Side-chain recognition between a minibinder and the XylA ferredoxin domain

A lysine, set between a cysteine and a valine, lent a long, positively charged side chain to the site studied here. The target was the 2Fe-2S ferredoxin-type domain of XylA, the electron transfer component of xylene/toluene monooxygenase from Pseudomonas putida.

Target sequence: PESTVSVRGQGFQFKVPRGQTILESALHQGIAFPHDCKVGSCGTCKYKLISGRVNELTSSAMGLSGDLYQSGYRLGCQCIPKEDLEIELDTVL

Starting minibinder, 67 residues: SIIDYIWEERLKILNRNKGKTYDYYIKKFDELYDKFKDRLDDREFGQLRIMAETDINQVKIYAEDDN

Predicted structure:
């Protein structure tokens, strides 16, 4: 089973296989998901979770301010979808 | 980069070892990290520590999804 991640406002979606993070799946499919460190320390892979649920693999505090987290932001390198997701990105894919 | 290489190698461990125990995965990850620990500066070591936590928790999710 896999989840569909839809990027709000861009008409773009991609599949994330079970057990993979959003970032790793995107990169392996050639999708230019924003990233730098890939490990959660820089915050560059942040996205806003609009709908759906994710498993968070580490505390997001290393790469996200508490205010951003409370506003719905998560790190794409640290989240595994539990279901189909709708997200928002600052970067056009 | 060394961190990028480790990142790719850890995915191979996750993808190729369905049915293995949690301890097996942890041992394989530790072996991978040990190969490079002396070649990392303080920043890179911090990145590896975060990756290691991610790997541990990702394995737990794999086990939950094994039917």
């Amino acid at each position: 089973p896999e989840s569909t991640v839809s990027v709000r406002g861009q008409g773009f979606q991609f599949k994330v296989p079970r057990g993979q993070t959003i970032l790793e799946s995107a990169l392996h499919q050639g999708i230019a998901f924003p990233h730098d460190c890939k490990v959660g320390s820089c915050g560059t892979c942040k996205y806003k979770l609009i709908s759906g649920r994710v498993n968070e693999l580490t505390s997001s505090a290393m790469g996200l301010s508490g205010d951003l987290y409370q506003s719905g932001y998560r790190l794409g390198c640290q989240c595994i979808p539990k279901e189909d997701l709708e997200i928002e990105l600052d970067t056009v894919l | 980069s060394i961190i990028d290489y480790i990142w790719e190698e850890r995915l191979k461990i996750l993808n190729r070892n369905k049915g293995k125990t949690y301890d097996y995965y942890i041992k394989k990850f530790d072996e991978l990290y040990d190969k490079f620990k002396d070649r990392l500066d303080d920043r890179e070591f911090g990145q590896l520590r975060i990756m290691a936590e991610t790997d541990i928790n990702q394995v737990k999710i794999y086990a939950e999804d094994d039917n």

Every structure and every verdict on binding came from computation, not measurement. In the starting model, the binder's first helix lay against target Glu24, His28 and Lys38, while its third helix ran from target Val39 past Leu57 to Asn55.

The first design changed tryptophan 7 to aspartate in the binder's first helix, removing a ring that rested on target Glu24 and Lys38. The mutation was expected to hurt. No reliable bound arrangement emerged, plausibly because aspartate offered little packing surface and brought a negative charge near Glu24.

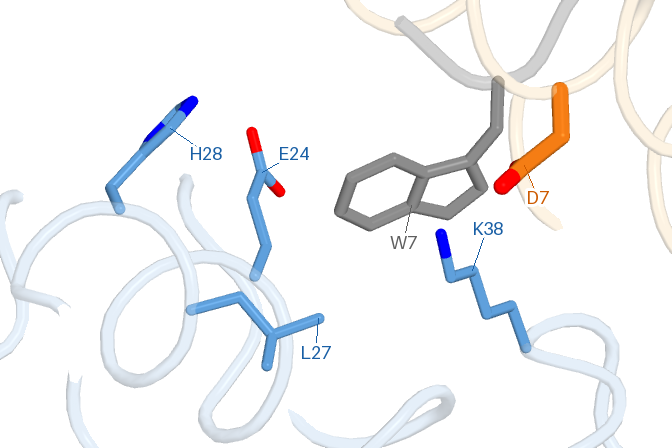
Tryptophan 7 to aspartate, with the old side chain in gray, the new one in orange and target Glu24, Leu27, His28 and Lys38 in blue. Only one of the repeated predictions is pictured each time, with dashes for its possible hydrogen bonds; the description keeps to bonds found in a majority of the models.

In the third helix, tyrosine 62 to leucine replaced a residue that only grazed target Gly19. The change was predicted to be tolerated, without advantage, and was not kept. Leucine settled against Gly19, suggesting that an aromatic ring was not essential here.

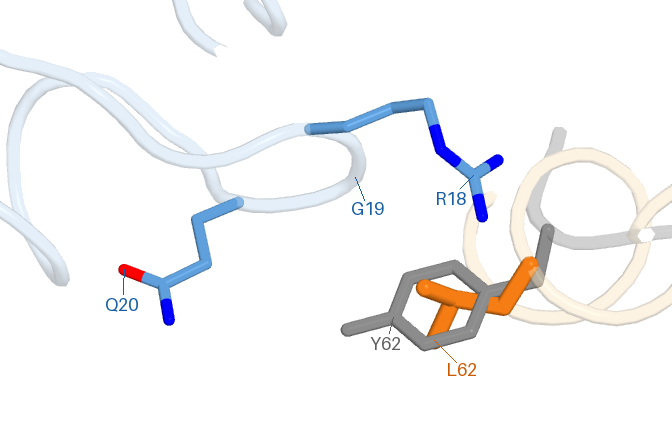
Tyrosine 62 to leucine, beside target Arg18, Gly19 and Gln20.

Threonine 54 to arginine altered the middle of the same helix, where threonine touched target Leu57 and hydrogen-bonded to Gln78. The predicted effect was strongly negative. The binder could not be placed with confidence, perhaps because the long, charged side chain had no room.

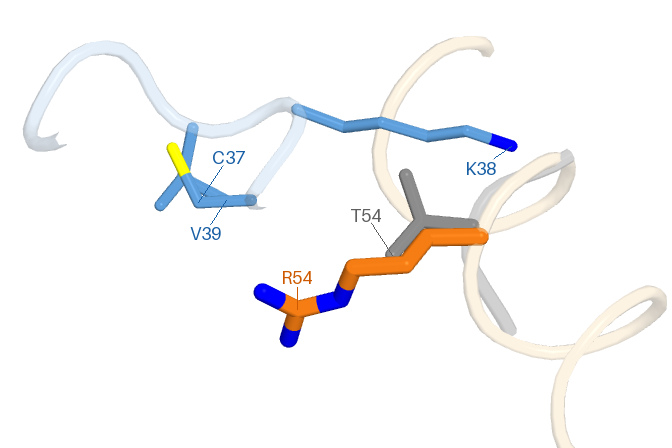
Threonine 54 to arginine, with the old binder overlaid on the new pose near target Cys37, Lys38 and Val39.

Threonine 54 to leucine put a hydrocarbon in place of that same partner of target Leu57 and Gln78. This was predicted to diminish binding greatly, and the complex was again uncertain. Either the added bulk or the lost hydrogen bond could have been responsible.

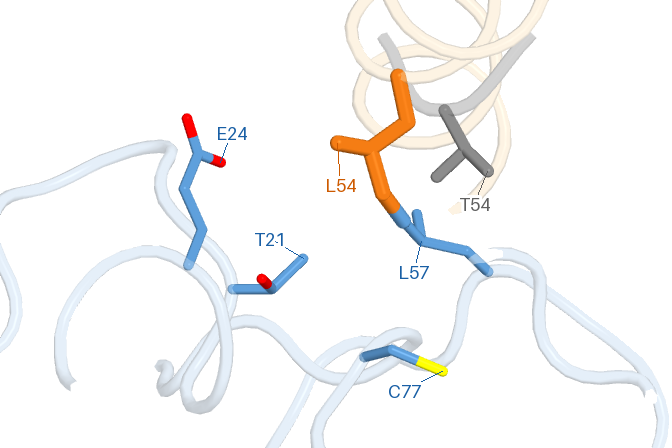
Threonine 54 to leucine, with the old binder overlaid on the new pose near target Thr21, Glu24, Leu57 and Cys77.

Back in the first helix, leucine 11 to asparagine replaced a side chain lying against target Glu24 and His28. The design was expected to be a weaker binder and had no dependable pose. A shorter, polar amide probably covered those residues less well.

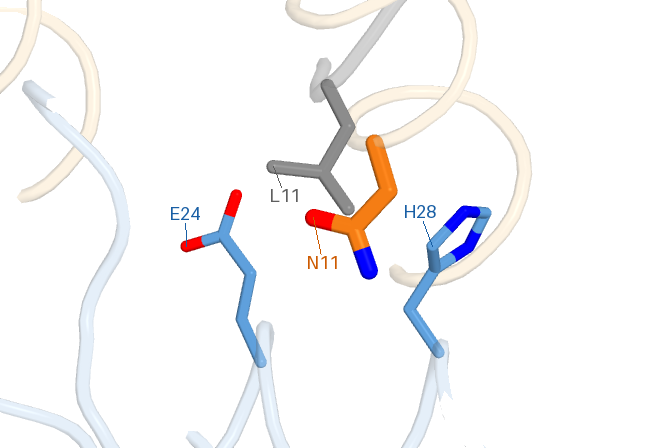
Leucine 11 to asparagine, with target Glu24 and His28.

Aspartate 4 to lysine reversed the charge of a first-helix residue that formed a salt bridge with target Lys38. It was predicted to be very damaging. No convincing complex remained, consistent with an attraction having become a repulsion.

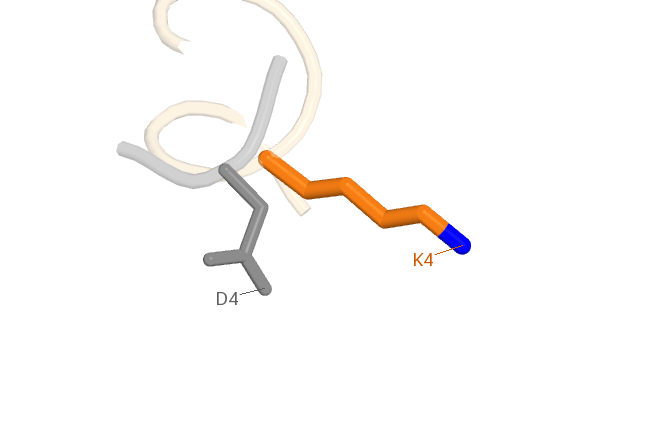
Aspartate 4 to lysine, with the old binder overlaid on the new pose and no target residue near enough to draw.

Still on the starting sequence, asparagine 15 to histidine changed a first-helix residue that scarcely reached target Gln20. This was predicted to boost binding and became the working design. His15 hydrogen-bonded to target Glu24, although binder Leu11 lost touch with target His28. The ring's longer reach likely brought a donor within range of the carboxylate.

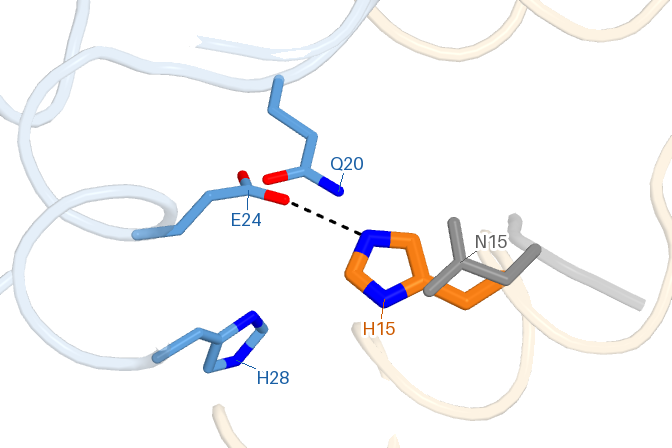
Asparagine 15 to histidine, among target Gln20, Glu24 and His28.

With His15 retained, threonine 54 to histidine introduced a ring where threonine had met target Leu57 and Gln78. The mutation was expected to hurt badly, and the binder's placement was unresolved. Three larger residues of differing chemistry had now fared alike, which pointed to crowding.

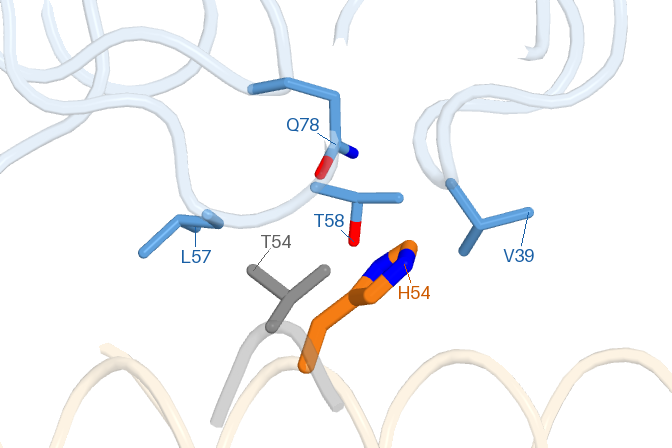
Threonine 54 to histidine, with target Val39, Leu57, Thr58 and Gln78.

Threonine 54 to alanine trimmed the side chain beside target Leu57 and removed the hydroxyl that bonded to Gln78. The predicted effect was neutral, so threonine stayed. Alanine still touched Leu57, suggesting that small size mattered more than the hydrogen bond.

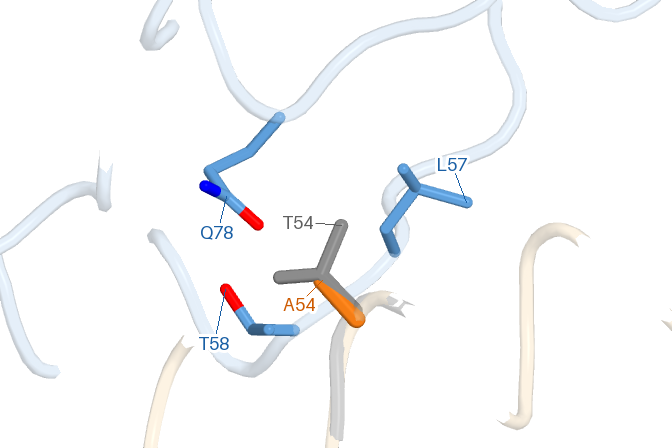
Threonine 54 to alanine, with target Leu57, Thr58 and Gln78.

The next design combined three third-helix mutations: glutamine 47 to tryptophan, glutamate 53 to asparagine and isoleucine 61 to phenylalanine. The glutamine had rested on target Val39 and the glutamate on Thr58, while the isoleucine only brushed Arg18, Gly19, Asn55 and Ile80. The result was expected to be a much stronger binder and became the working design.

Trp47 lay over target Cys37 and Val39 and hydrogen-bonded to Ser41, whereas Asn53 hardly met target Thr58. Phe61 pressed against target Gly19, Asn55 and Ile80, and its backbone hydrogen-bonded to Arg18. The rings may have filled out both ends of the helix's footprint, but this design alone could not apportion credit.

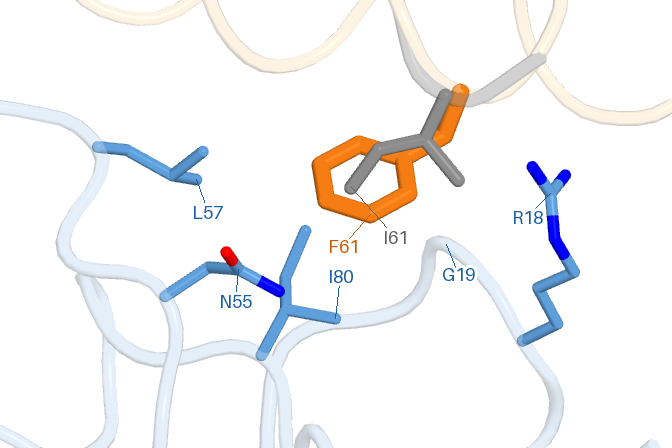
Isoleucine 61 to phenylalanine, with target Arg18, Gly19, Asn55, Leu57 and Ile80.

Phenylalanine 61 to isoleucine then reversed one of those mutations, taking the ring away from target Gly19, Asn55 and Ile80. The reversal was predicted to diminish binding sharply and left no trustworthy pose. Phe61 therefore mattered in its own right, probably because its broad ring spanned a patch that isoleucine could not.

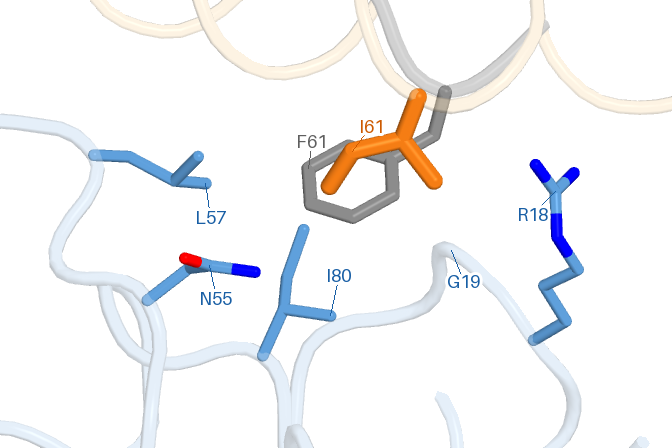
Phenylalanine 61 to isoleucine, with target Arg18, Gly19, Asn55, Leu57 and Ile80.

Threonine 54 to alanine recurred in this working design, where threonine touched target Leu57 but no longer bonded to Gln78. This time it was predicted to be advantageous and was carried forward. Alanine kept the Leu57 contact, and no new contact explained the gain. Possibly a hydroxyl without a partner had become costly to bury.

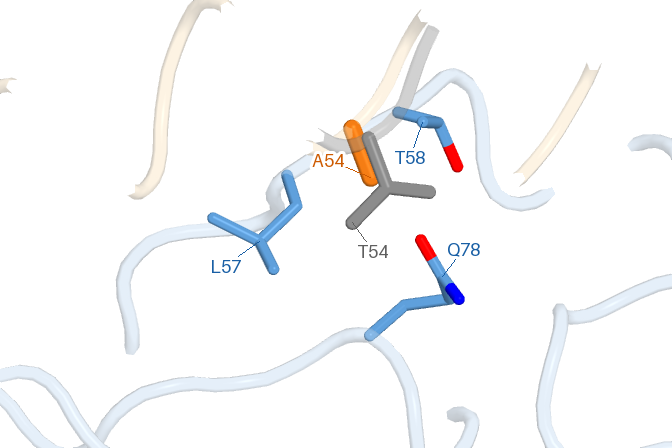
Threonine 54 to alanine, beside target Leu57, Thr58 and Gln78.

Tryptophan 7 to tyrosine, leucine 11 to methionine and tyrosine 62 to isoleucine came together. The tryptophan had covered target Glu24, Leu27 and Lys38 and hydrogen-bonded to the Lys38 backbone. The leucine had touched target Glu24 and His28, and the tyrosine had leaned on Gly19 and bonded to its backbone. The combination was predicted to be highly damaging.

Tyr7 reached only target Lys38, Ile62 barely met target Gly19, and both backbone hydrogen bonds vanished, while Met11 kept leucine's contacts. Binder Glu8, His15 and Trp47 also lost hydrogen bonds, though Arg10 gained a salt bridge with target Glu24. Positions 7 and 62 were the likelier causes, but neither was isolated.

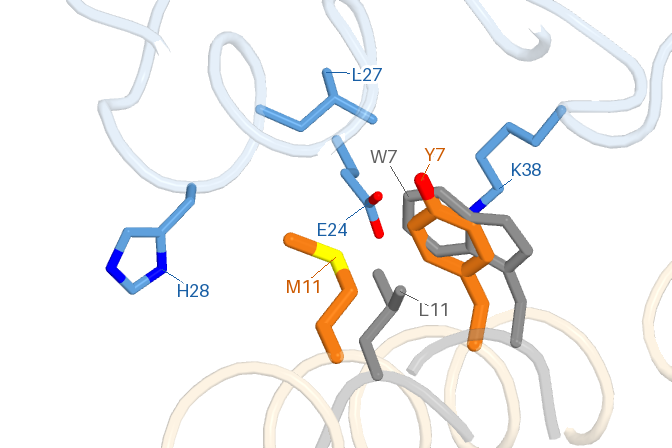
Tryptophan 7 to tyrosine and leucine 11 to methionine, with target Glu24, Leu27, His28 and Lys38.

Another design joined glutamate 8 to tyrosine, leucine 11 to methionine and tryptophan 47 to glutamine. On the target, the glutamate had hydrogen-bonded to His28, the leucine had touched Glu24 and His28, and the tryptophan had engaged Cys37, Val39 and Ser41. Predicted binding was essentially unchanged, and the working design stood. Tyr8 leaned on target Lys38, Met11 stayed on target Glu24, and Gln47 preserved both the contact with target Val39 and the bond to Ser41. Position 47 may not have needed a ring, although gains and losses could have cancelled.

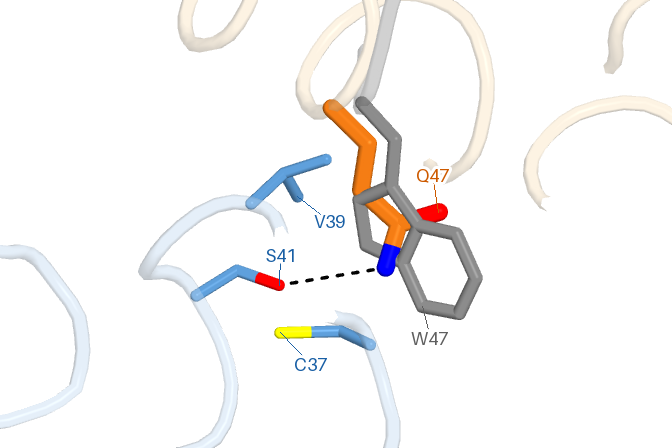
Tryptophan 47 to glutamine, with target Cys37, Val39 and Ser41.

Tryptophan 7 to aspartate was revisited, now removing contacts with target Glu24, Leu27 and Lys38 and the bond to the Lys38 backbone. A far weaker binder was expected, and no credible pose was found. The improvements elsewhere apparently could not offset trading this large ring for a small acid.

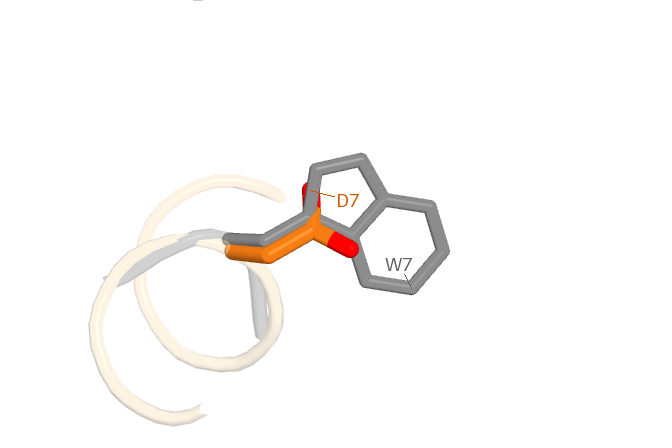
Tryptophan 7 to aspartate, with the old binder overlaid on the new pose and no target residue within drawing distance.

Asparagine 53 to glutamate restored the starting residue where asparagine only skimmed target Thr58. The predicted effect was negative, so asparagine remained. Glu53 rested on target Thr58 and hydrogen-bonded to Ser60, and binder Asp66 gained a salt bridge with target Arg18, while binder Glu8 lost its bond to target His28. These contacts, mostly gains, did not explain the outcome.

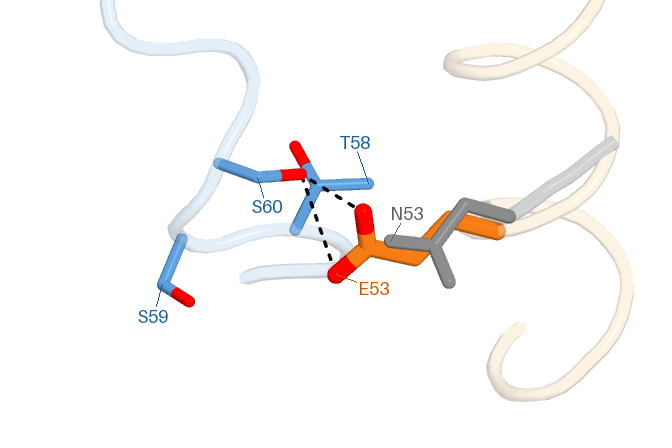
Asparagine 53 to glutamate, with target Thr58, Ser59 and Ser60.

The best design overall carried His15, Trp47, Asn53, Ala54 and Phe61, and was expected to be a much stronger binder than the starting sequence, with a confidently modelled interface.

Its sequence: SIIDYIWEERLKILHRNKGKTYDYYIKKFDELYDKFKDRLDDREFGWLRIMANADINQVKFYAEDDN

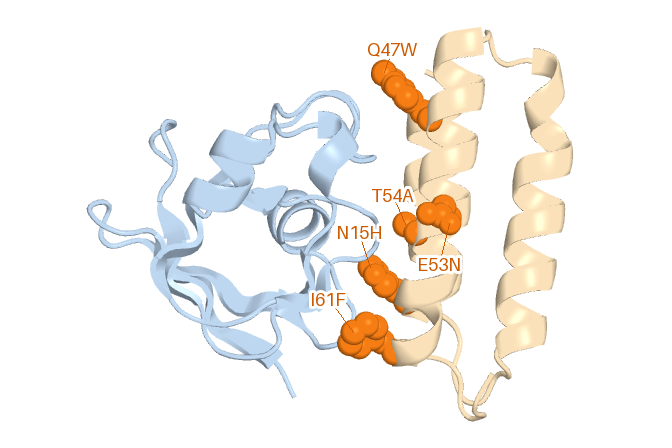
The whole final complex, with the target in pale blue, the binder in pale orange and the side chains that differ from the start as orange spheres.

The predictions favored a binder with a large aromatic anchor on each contacting helix: Trp7 over target Glu24, Leu27 and Lys38, and Phe61 over target Gly19, Asn55 and Ile80. Along the first helix, they also favored an acid at position 4 facing target Lys38, a hydrophobic residue at 11, and histidine at 15 to hydrogen-bond with target Glu24. Along the third, they preferred a small residue at 54 against target Leu57, ultimately alanine, and asparagine over glutamate at 53. Positions 47 and 62 appeared more permissive, at least in some backgrounds. The changes predicted to cost binding were chiefly bulk at 54, a positive charge at 4, small polar residues at 7 or 11, and loss of the ring at 61.